# Mutating a nanobody against a Kitasatospora DUF427 domain-containing protein

Target sequence: MADQRADHGTRPGAAPDLSAAGSVHHINAGILVEPGRGRIVVRAGDTVLADSQRPIVVLEGRYPVRYYIPPEDVRRELLAPSWESTYCPYKGNAVHYALASHGEGGSIAWSYPVPLSGMEALTGLIAFYQERVDIDVEPSD

Starting nanobody: QVQLVESGGGLVQAGGSLRLSCAASGSISRFILIGWYRQAPGKQRELVAAILISGYIYYADSVKGRFTLSRDNAKNTVYLQMNSLKPEDTAVYYCNVESPYNYWGQGTQVTVSS

Structure prediction before any mutation:
């Protein structure tokens, strides 16, 4: 069941252990929410945007694995609000962020400030578009 | 730097109404979220109502239909109209703006007597 898609330094196929996860939930669309195992470093070019050892991992069937990072582990001074808004019928209304240095550049990140019922573990966490930033996943021991 | 000033709190009888105001001062061109939290003695701070940058307005289940959040865009001010107040609405109410850091006011006390 559930594998961890290989990113830099991560072996594929590891099943998540949900037995110890307090607030992790399964929901109707087969979305799996679990505490991450390892270190996530997010970069834009040479600049580190986030460095966290406590991401929440979200697995949604056909979508890429997403890493939700506590805002305390994100260099939020490097981000600015973006006008982009999206809605997920399972997670709710997403707000978006762009790089502050690029002014009105496109969004590189999003969060759910008021997630729908069942997704409370994601409240205020920040996820980055993997195709727009560099995300390195390092396994924890 | 953003400063938030709340006003409009006070003592009111159950079933009554209050209107809270939150004026943001300082330079803020965009926000992620602006709204109201509350904290009763011995309880965790909870989100009461908020408007997101998209225009979506959230209400906690406990206040839906009784509280109305509105914004005067020209004045960077949000209002929380609180109708049909109950003793369990008694709390310190805090204005909050995220952009993307969280900024908080000092709070305004709302007390609803039986």
């Amino acid at each position: 069941m559930a594998d961890q898609r290989a990113d830099h330094g991560t072996r594929p196929g590891a099943a998540p252990d949900l037995s110890a996860a307090g607030s992790v939930h399964h929901i109707n669309a087969g979305i799996l929410v679990e505490p991450g195992r390892g270190r996530i470093v997010v970069r834009a070019g040479d600049t580190v945007l986030a460095d966290s050892q406590r991401p929440i991992v979200v697995l949604e069937g056909r979508y890429p694995v997403r890493y939700y990072i506590p805002p305390e582990d994100v260099r939020r001074e490097l981000l600015a609000p973006s006008w982009e808004s999206t809605y997920c019928p399972y997670k709710g209304n997403a707000v978006h962020y762009a790089l502050a240095s690029h002014g009105e550049g496109g969004s590189i990140a999003w969060s759910y400030p008021v997630p729908l019922s069942g997704m409370e573990a994601l409240t205020g966490l920040i996820a980055f578009y993997q195709e727009r930033v560099d995300i390195d996943v390092e396994p924890s021991d | 730097q953003v400063q938030l000033v709340e006003s409009g709190g006070g003592l009111v009888q159950a079933g009554g109404s209050l209107r809270l105001s939150c004026a943001a001062s300082g330079s803020i061109s965009r926000f992620i979220l602006i709204g109201w939290y509350r904290q009763a003695p011995g309880k965790q701070r909870e989100l009461v109502a908020a408007i997101l940058i998209s225009g979506y307005i959230y209400y906690a289940d406990s206040v839906k239909g009784r509280f109305t959040l509105s914004r005067d865009n020209a004045k960077n001010t949000v209002y929380l109209q609180m109708n049909s107040l109950k003793p369990e609405d008694t709390a310190v109410y805090y204005c909050n703006v995220e952009s993307p850091y969280n900024y908080w006011g000092q709070g305004t006390q709302v007390t609803v007597s039986s």

The starting binder sat on target strand residues Leu79, Pro81, Asn93, Val95 and Tyr97, loop residues Trp83, Pro113 and Val114, and helical residues Arg76 and Glu77. Numbering is sequential along each chain, not an antibody scheme, and every mutation was in the binder. All structures and outcomes were computed; nothing was measured.

## Glutamate in place of Ile53

Ile53, in CDR2, packed against the target's Trp83 and Val95. Glutamate appeared to impair predicted binding. No reliable pose emerged, perhaps because a charge suited these nonpolar neighbours poorly.

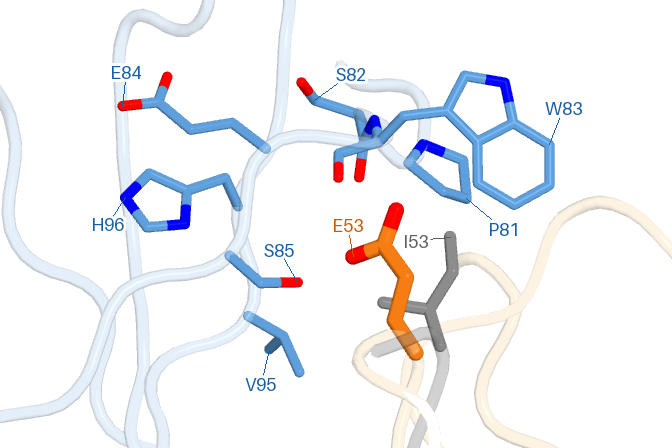
Glutamate replacing Ile53, overlaid on the earlier pose near Trp83 and Val95, with the old side chain gray, the new orange and target residues blue. Each close-up shows one of several predicted models, with close polar atoms joined by dashes; the text follows the consensus of the predictions, so the two can differ.

## Lysine in place of Arg30

Arg30, in CDR1, lay against the target's Pro81 and Trp83 and hydrogen-bonded to the Pro81 backbone. With lysine present, the binder's hold was predicted to loosen. The pose was uncertain, suggesting that positive charge alone could not replace arginine's flat guanidinium group.

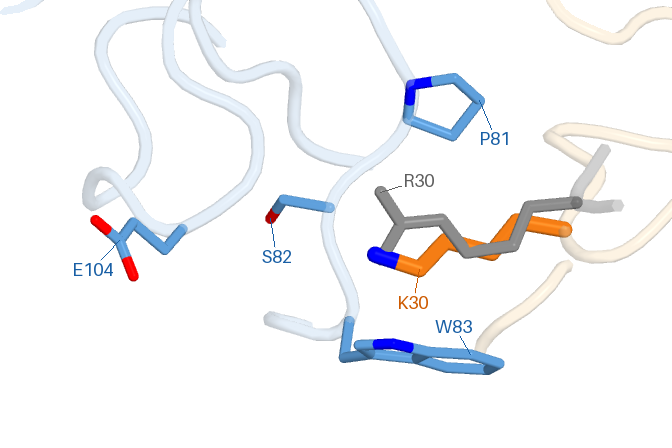
Lysine replacing Arg30, near Pro81 and Trp83.

## Alanine in place of Arg30

This variant shortened the same arginine, which touched the target's Pro81 and Trp83. The modelled complex was likely looser than with the running best. It had no dependable pose; a methyl group presumably supplied neither the reach nor the hydrogen bond.

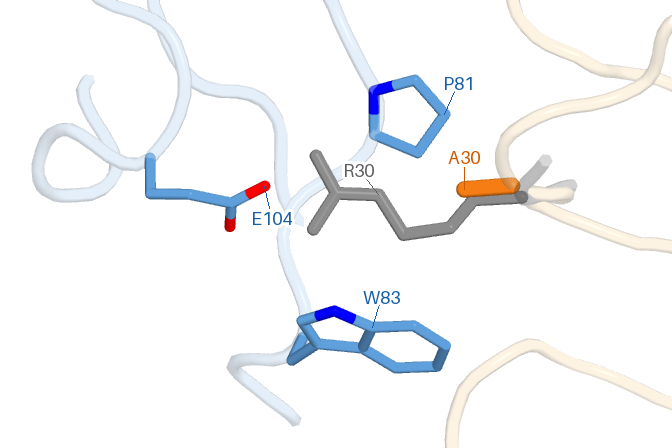
Alanine replacing Arg30, overlaid on the earlier pose near Pro81 and Trp83.

## Arginine in place of Tyr101

Tyr101, in CDR3, touched the target's Arg76 and hydrogen-bonded to its Glu77. Predicted affinity improved with arginine, which was carried forward. Arg101 touched both residues without that hydrogen bond, and the binder's Leu33 reached the target's Pro113. A positive charge near Glu77 may have helped, although no salt bridge appeared.

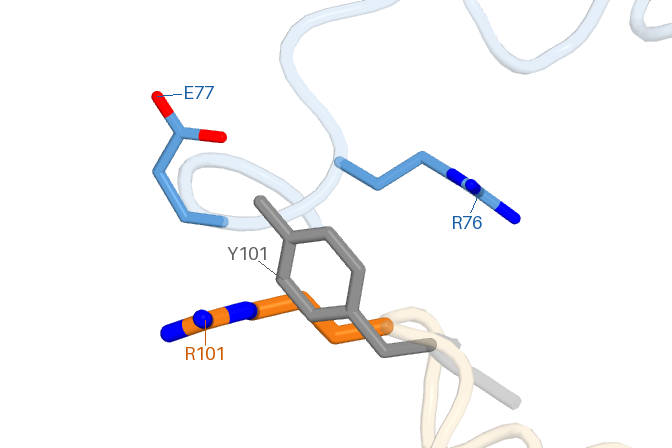
Arginine replacing Tyr101, beside Arg76 and Glu77.

## Proline in place of Phe31 and phenylalanine in place of Leu52

Phe31 grazed the target's Pro81, while Leu52 rested on its Val95 and Pro113. The mutations severely compromised predicted affinity. The binder could not be placed reliably. Proline may have distorted CDR1, or phenylalanine crowded the interface; their effects were not separated.

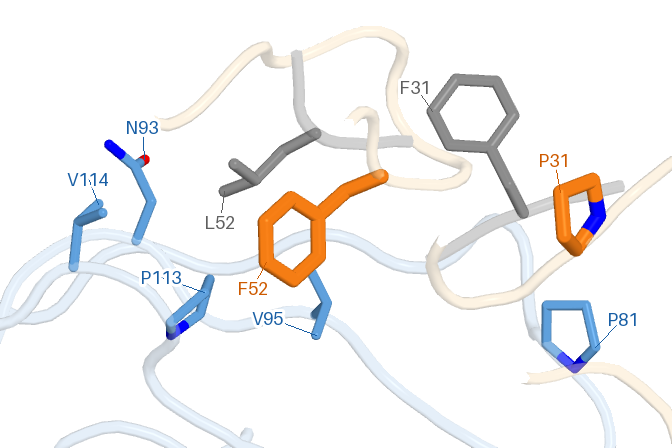
Proline replacing Phe31 and phenylalanine replacing Leu52, near Pro81, Val95 and Pro113.

## Asparagine in place of Ser54

Ser54, in CDR2, only brushed the target's Ser85. Asparagine appeared to improve predicted binding and was kept. Its longer amide side chain hydrogen-bonded to the target's Ser85 and Asn93, plausibly explaining the gain. The binder's Arg30 also formed a salt bridge with the target's Glu104, while Leu33 lost its contact.

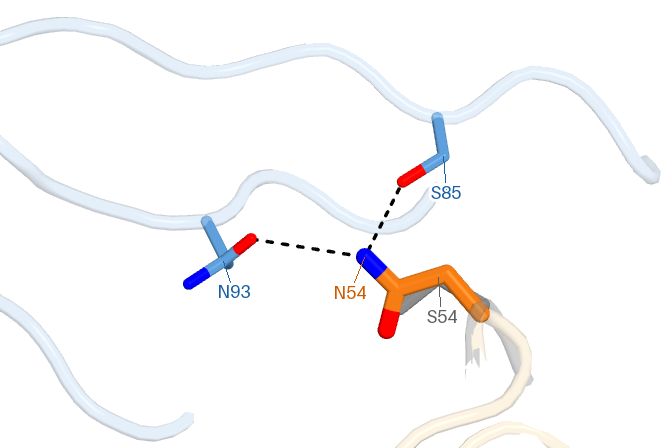
Asparagine replacing Ser54, beside Ser85 and Asn93.

## Serine in place of Arg30

Arg30 now engaged the target's Pro81, Trp83 and Glu104. With serine present, the hold was predicted to loosen greatly. No trustworthy pose remained, and a short hydroxyl probably could not span those partners.

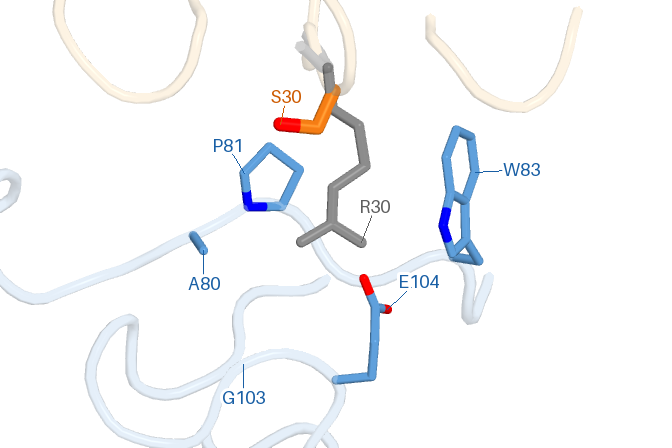
Serine replacing Arg30, overlaid on the earlier pose near Pro81, Trp83 and Glu104.

## Valine in place of Ile53

Ile53 bridged the target's Trp83 and Val95. The modelled complex bearing valine was likely looser than with the running best. One carbon shorter, valine kept only the Trp83 contact, suggesting that length mattered alongside hydrophobicity.

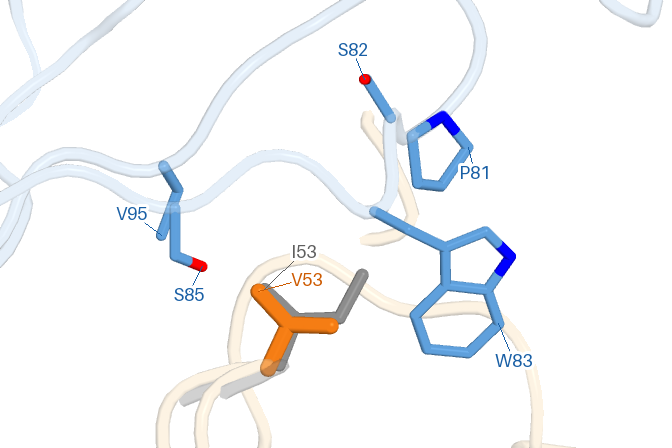
Valine replacing Ile53, near Trp83 and Val95.

## Isoleucine in place of Leu52

Leu52, in CDR2, packed on the target's Val95 and Pro113. Predicted affinity fell with isoleucine. It kept Val95 but exchanged Pro113 for Asn93, so branching closer to the backbone apparently fitted less well.

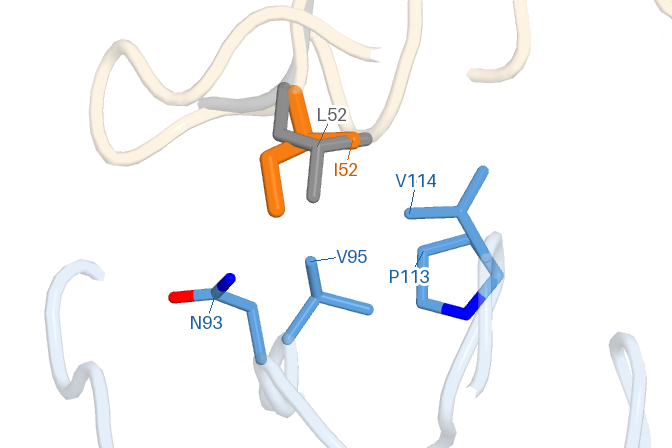
Isoleucine replacing Leu52, near Asn93, Val95 and Pro113.

## Glutamate in place of Arg30

This variant reversed the charge that met the target's Pro81, Trp83 and Glu104. The mutation sharply compromised predicted affinity, leaving no credible pose. Repulsion from Glu104 may have compounded the loss of arginine's packing and hydrogen bond.

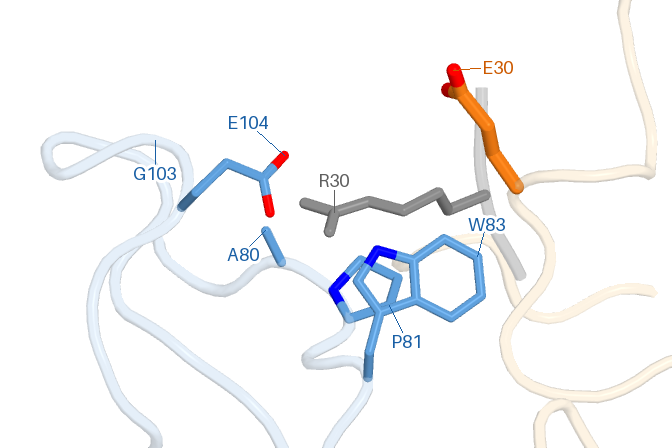
Glutamate replacing Arg30, overlaid on the earlier pose near Pro81, Trp83 and Glu104.

## Aspartate in place of Asn102

Asn102, in CDR3, hardly reached the target's Arg76. Aspartate appeared to improve predicted binding and joined the running best. Asp102 and the binder's Glu98 both formed salt bridges with Arg76, and Arg101 packed against it. Charge pairing was the likely benefit, since the side chain's size scarcely changed.

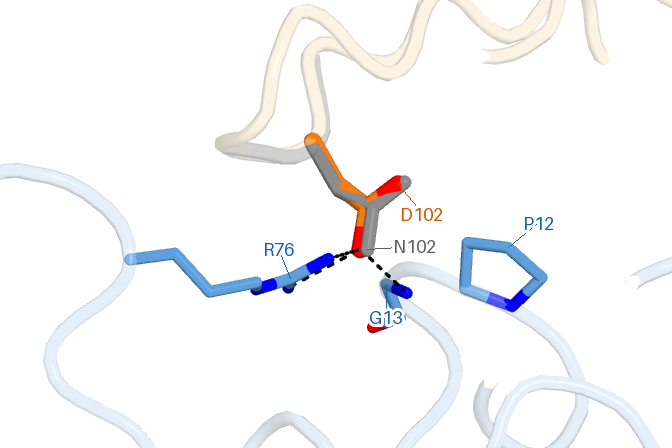
Aspartate replacing Asn102 near Arg76, with the old binder overlaid on the new pose.

## Phenylalanine in place of Tyr58

Tyr58, in CDR2, leaned on the target's Val114. With phenylalanine present, the hold was predicted to loosen. The ring still touched Val114, but the binder's Tyr56 no longer did. The contacts did not reveal why the hydroxyl mattered.

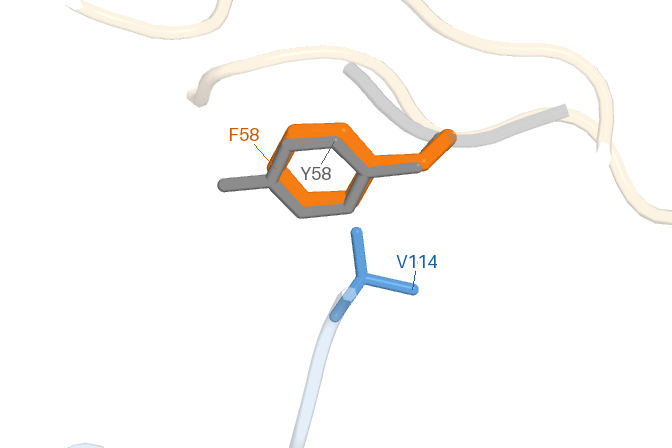
Phenylalanine replacing Tyr58, beside Val114.

## Glutamine in place of Glu98

Glu98, in CDR3, made a salt bridge with the target's Arg76 and a hydrogen bond with its Tyr97. The modelled complex bearing glutamine was likely far looser than with the running best. Gln98 held no stable contact, and the binder's Pro100 lost the target's Pro81. Given the similar shapes, the missing charge was the probable cause.

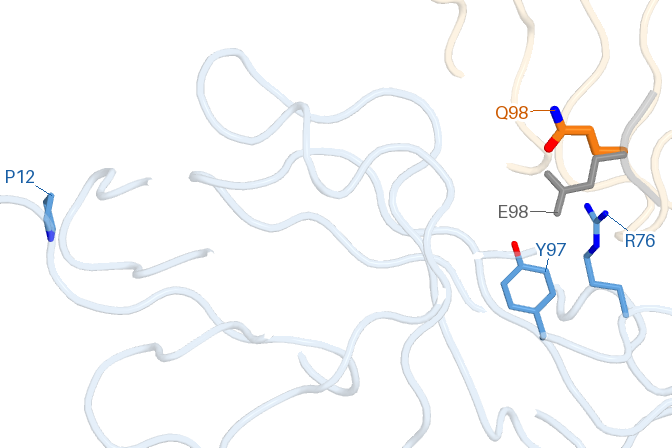
Glutamine replacing Glu98, near Arg76 and Tyr97.

## Serine in place of Glu98

The same glutamate, partner to the target's Arg76 and Tyr97, became small and neutral. Predicted affinity fell. Ser98 made no lasting contact, and the binder's Pro100 traded packing on Pro81 for Arg76. Lost charge again seemed responsible, though the contacts did not clearly explain why serine cost less than glutamine.

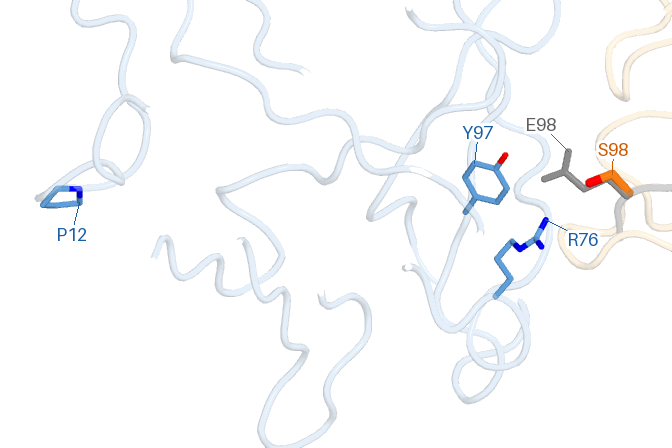
Serine replacing Glu98, near Arg76 and Tyr97.

## Isoleucine in place of Pro100 and glutamate in place of Arg101

Pro100 nestled against the target's Leu79, Ala80, Pro81 and Tyr97, its backbone hydrogen-bonded to Arg76; Arg101 touched Arg76 and Glu77. The mutations heavily compromised predicted affinity. The pose shifted: Ile100 touched only Arg76 and Pro81, Glu101 disengaged, and the binder's Glu98 lost both its bonds. Lost proline rigidity or repulsion from Glu77 could have contributed.

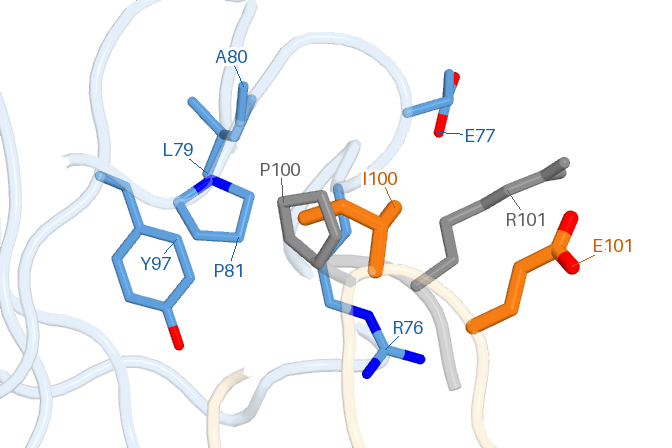
Isoleucine replacing Pro100 and glutamate replacing Arg101, near Arg76, Glu77, Pro81 and Tyr97.

## Methionine in place of Leu33 and histidine in place of Asn96

Leu33, in CDR1, again touched the target's Pro113, while Asn96, in CDR3, skimmed its Pro12. The pair appeared to improve predicted binding, and both were kept. Met33 retained Pro113, and the binder's His96 had no consistent target partner. The contacts did not explain the gain, and neither mutation could be credited alone.

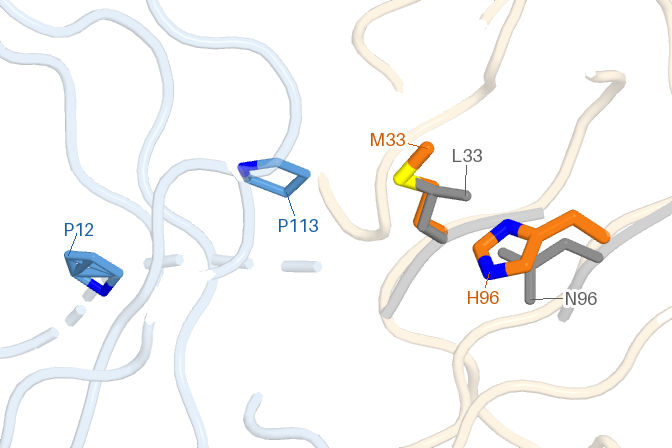
Methionine replacing Leu33 and histidine replacing Asn96, near Pro113 and Pro12.

## Methionine in place of Leu52 and phenylalanine in place of Tyr56

Leu52 contacted the target's Val95 and Pro113, and Tyr56 its Asn93. With both mutations present, the hold was predicted to loosen markedly. Met52 added Asn93 and Val114 and Phe56 kept Asn93, but the binder's Ile53 lost Val95. Broader contact may have come at the expense of fit, though either mutation could have been responsible.

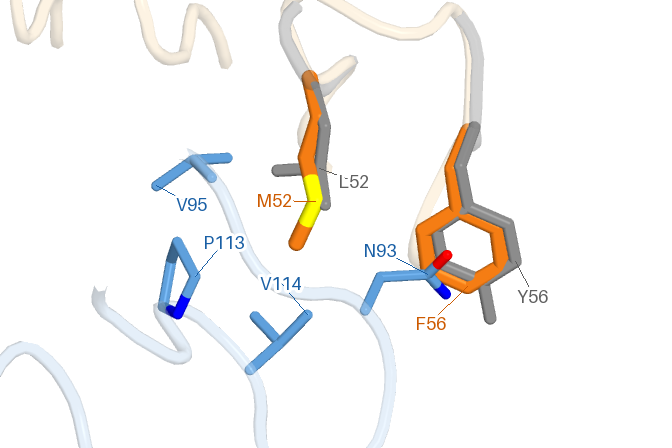
Methionine replacing Leu52 and phenylalanine replacing Tyr56, near Asn93, Val95, Pro113 and Val114.

## Arginine in place of Leu52

Leu52 still lay on the target's Val95 and Pro113. The modelled complex bearing arginine was likely far looser than with the running best. Its pose was unresolved, presumably because a long, charged side chain mismatched this nonpolar patch.

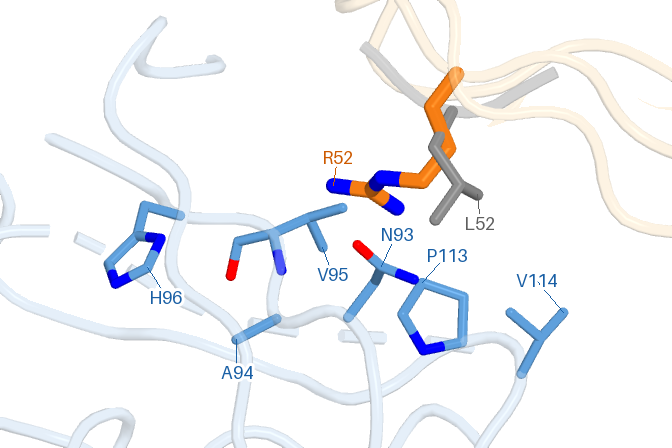
Arginine replacing Leu52, overlaid on the earlier pose near Val95 and Pro113.

## The best design and what the target wants

The best design carried Met33, Asn54, His96, Arg101 and Asp102. It had a confidently modelled interface and was predicted to bind far better than the start.

Final sequence: QVQLVESGGGLVQAGGSLRLSCAASGSISRFIMIGWYRQAPGKQRELVAAILINGYIYYADSVKGRFTLSRDNAKNTVYLQMNSLKPEDTAVYYCHVESPRDYWGQGTQVTVSS

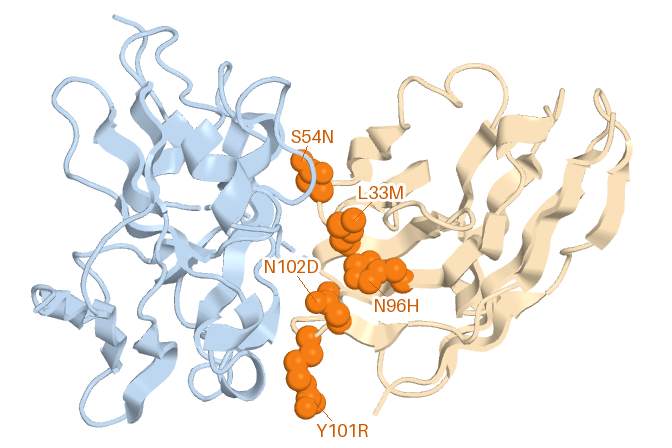
The final complex, with the target pale blue, the binder pale orange and side chains differing from the start as orange spheres.

The predictions favored acidic binder residues at 98 and 102 around the target's Arg76, with arginine over tyrosine at 101. They favored arginine at 30 against the target's Pro81 and Trp83, and asparagine at 54 beside its Ser85 and Asn93. The nonpolar surface formed by the target's Trp83, Val95, Pro113 and Val114 was best matched by the binder's Leu52, Ile53 and Tyr58. The binder's Ile32 and Pro100 both packed on the target's Pro81 and Tyr97, though neither was tested alone, and Met33 and His96 were supported only as a pair.

The predictions disfavored replacing Arg30, neutralizing Glu98 and putting charge at 52 or 53. Even conservative swaps at 52, 53 and 58 lowered predicted binding, suggesting that this surface needed a precise fit as well as hydrophobic side chains.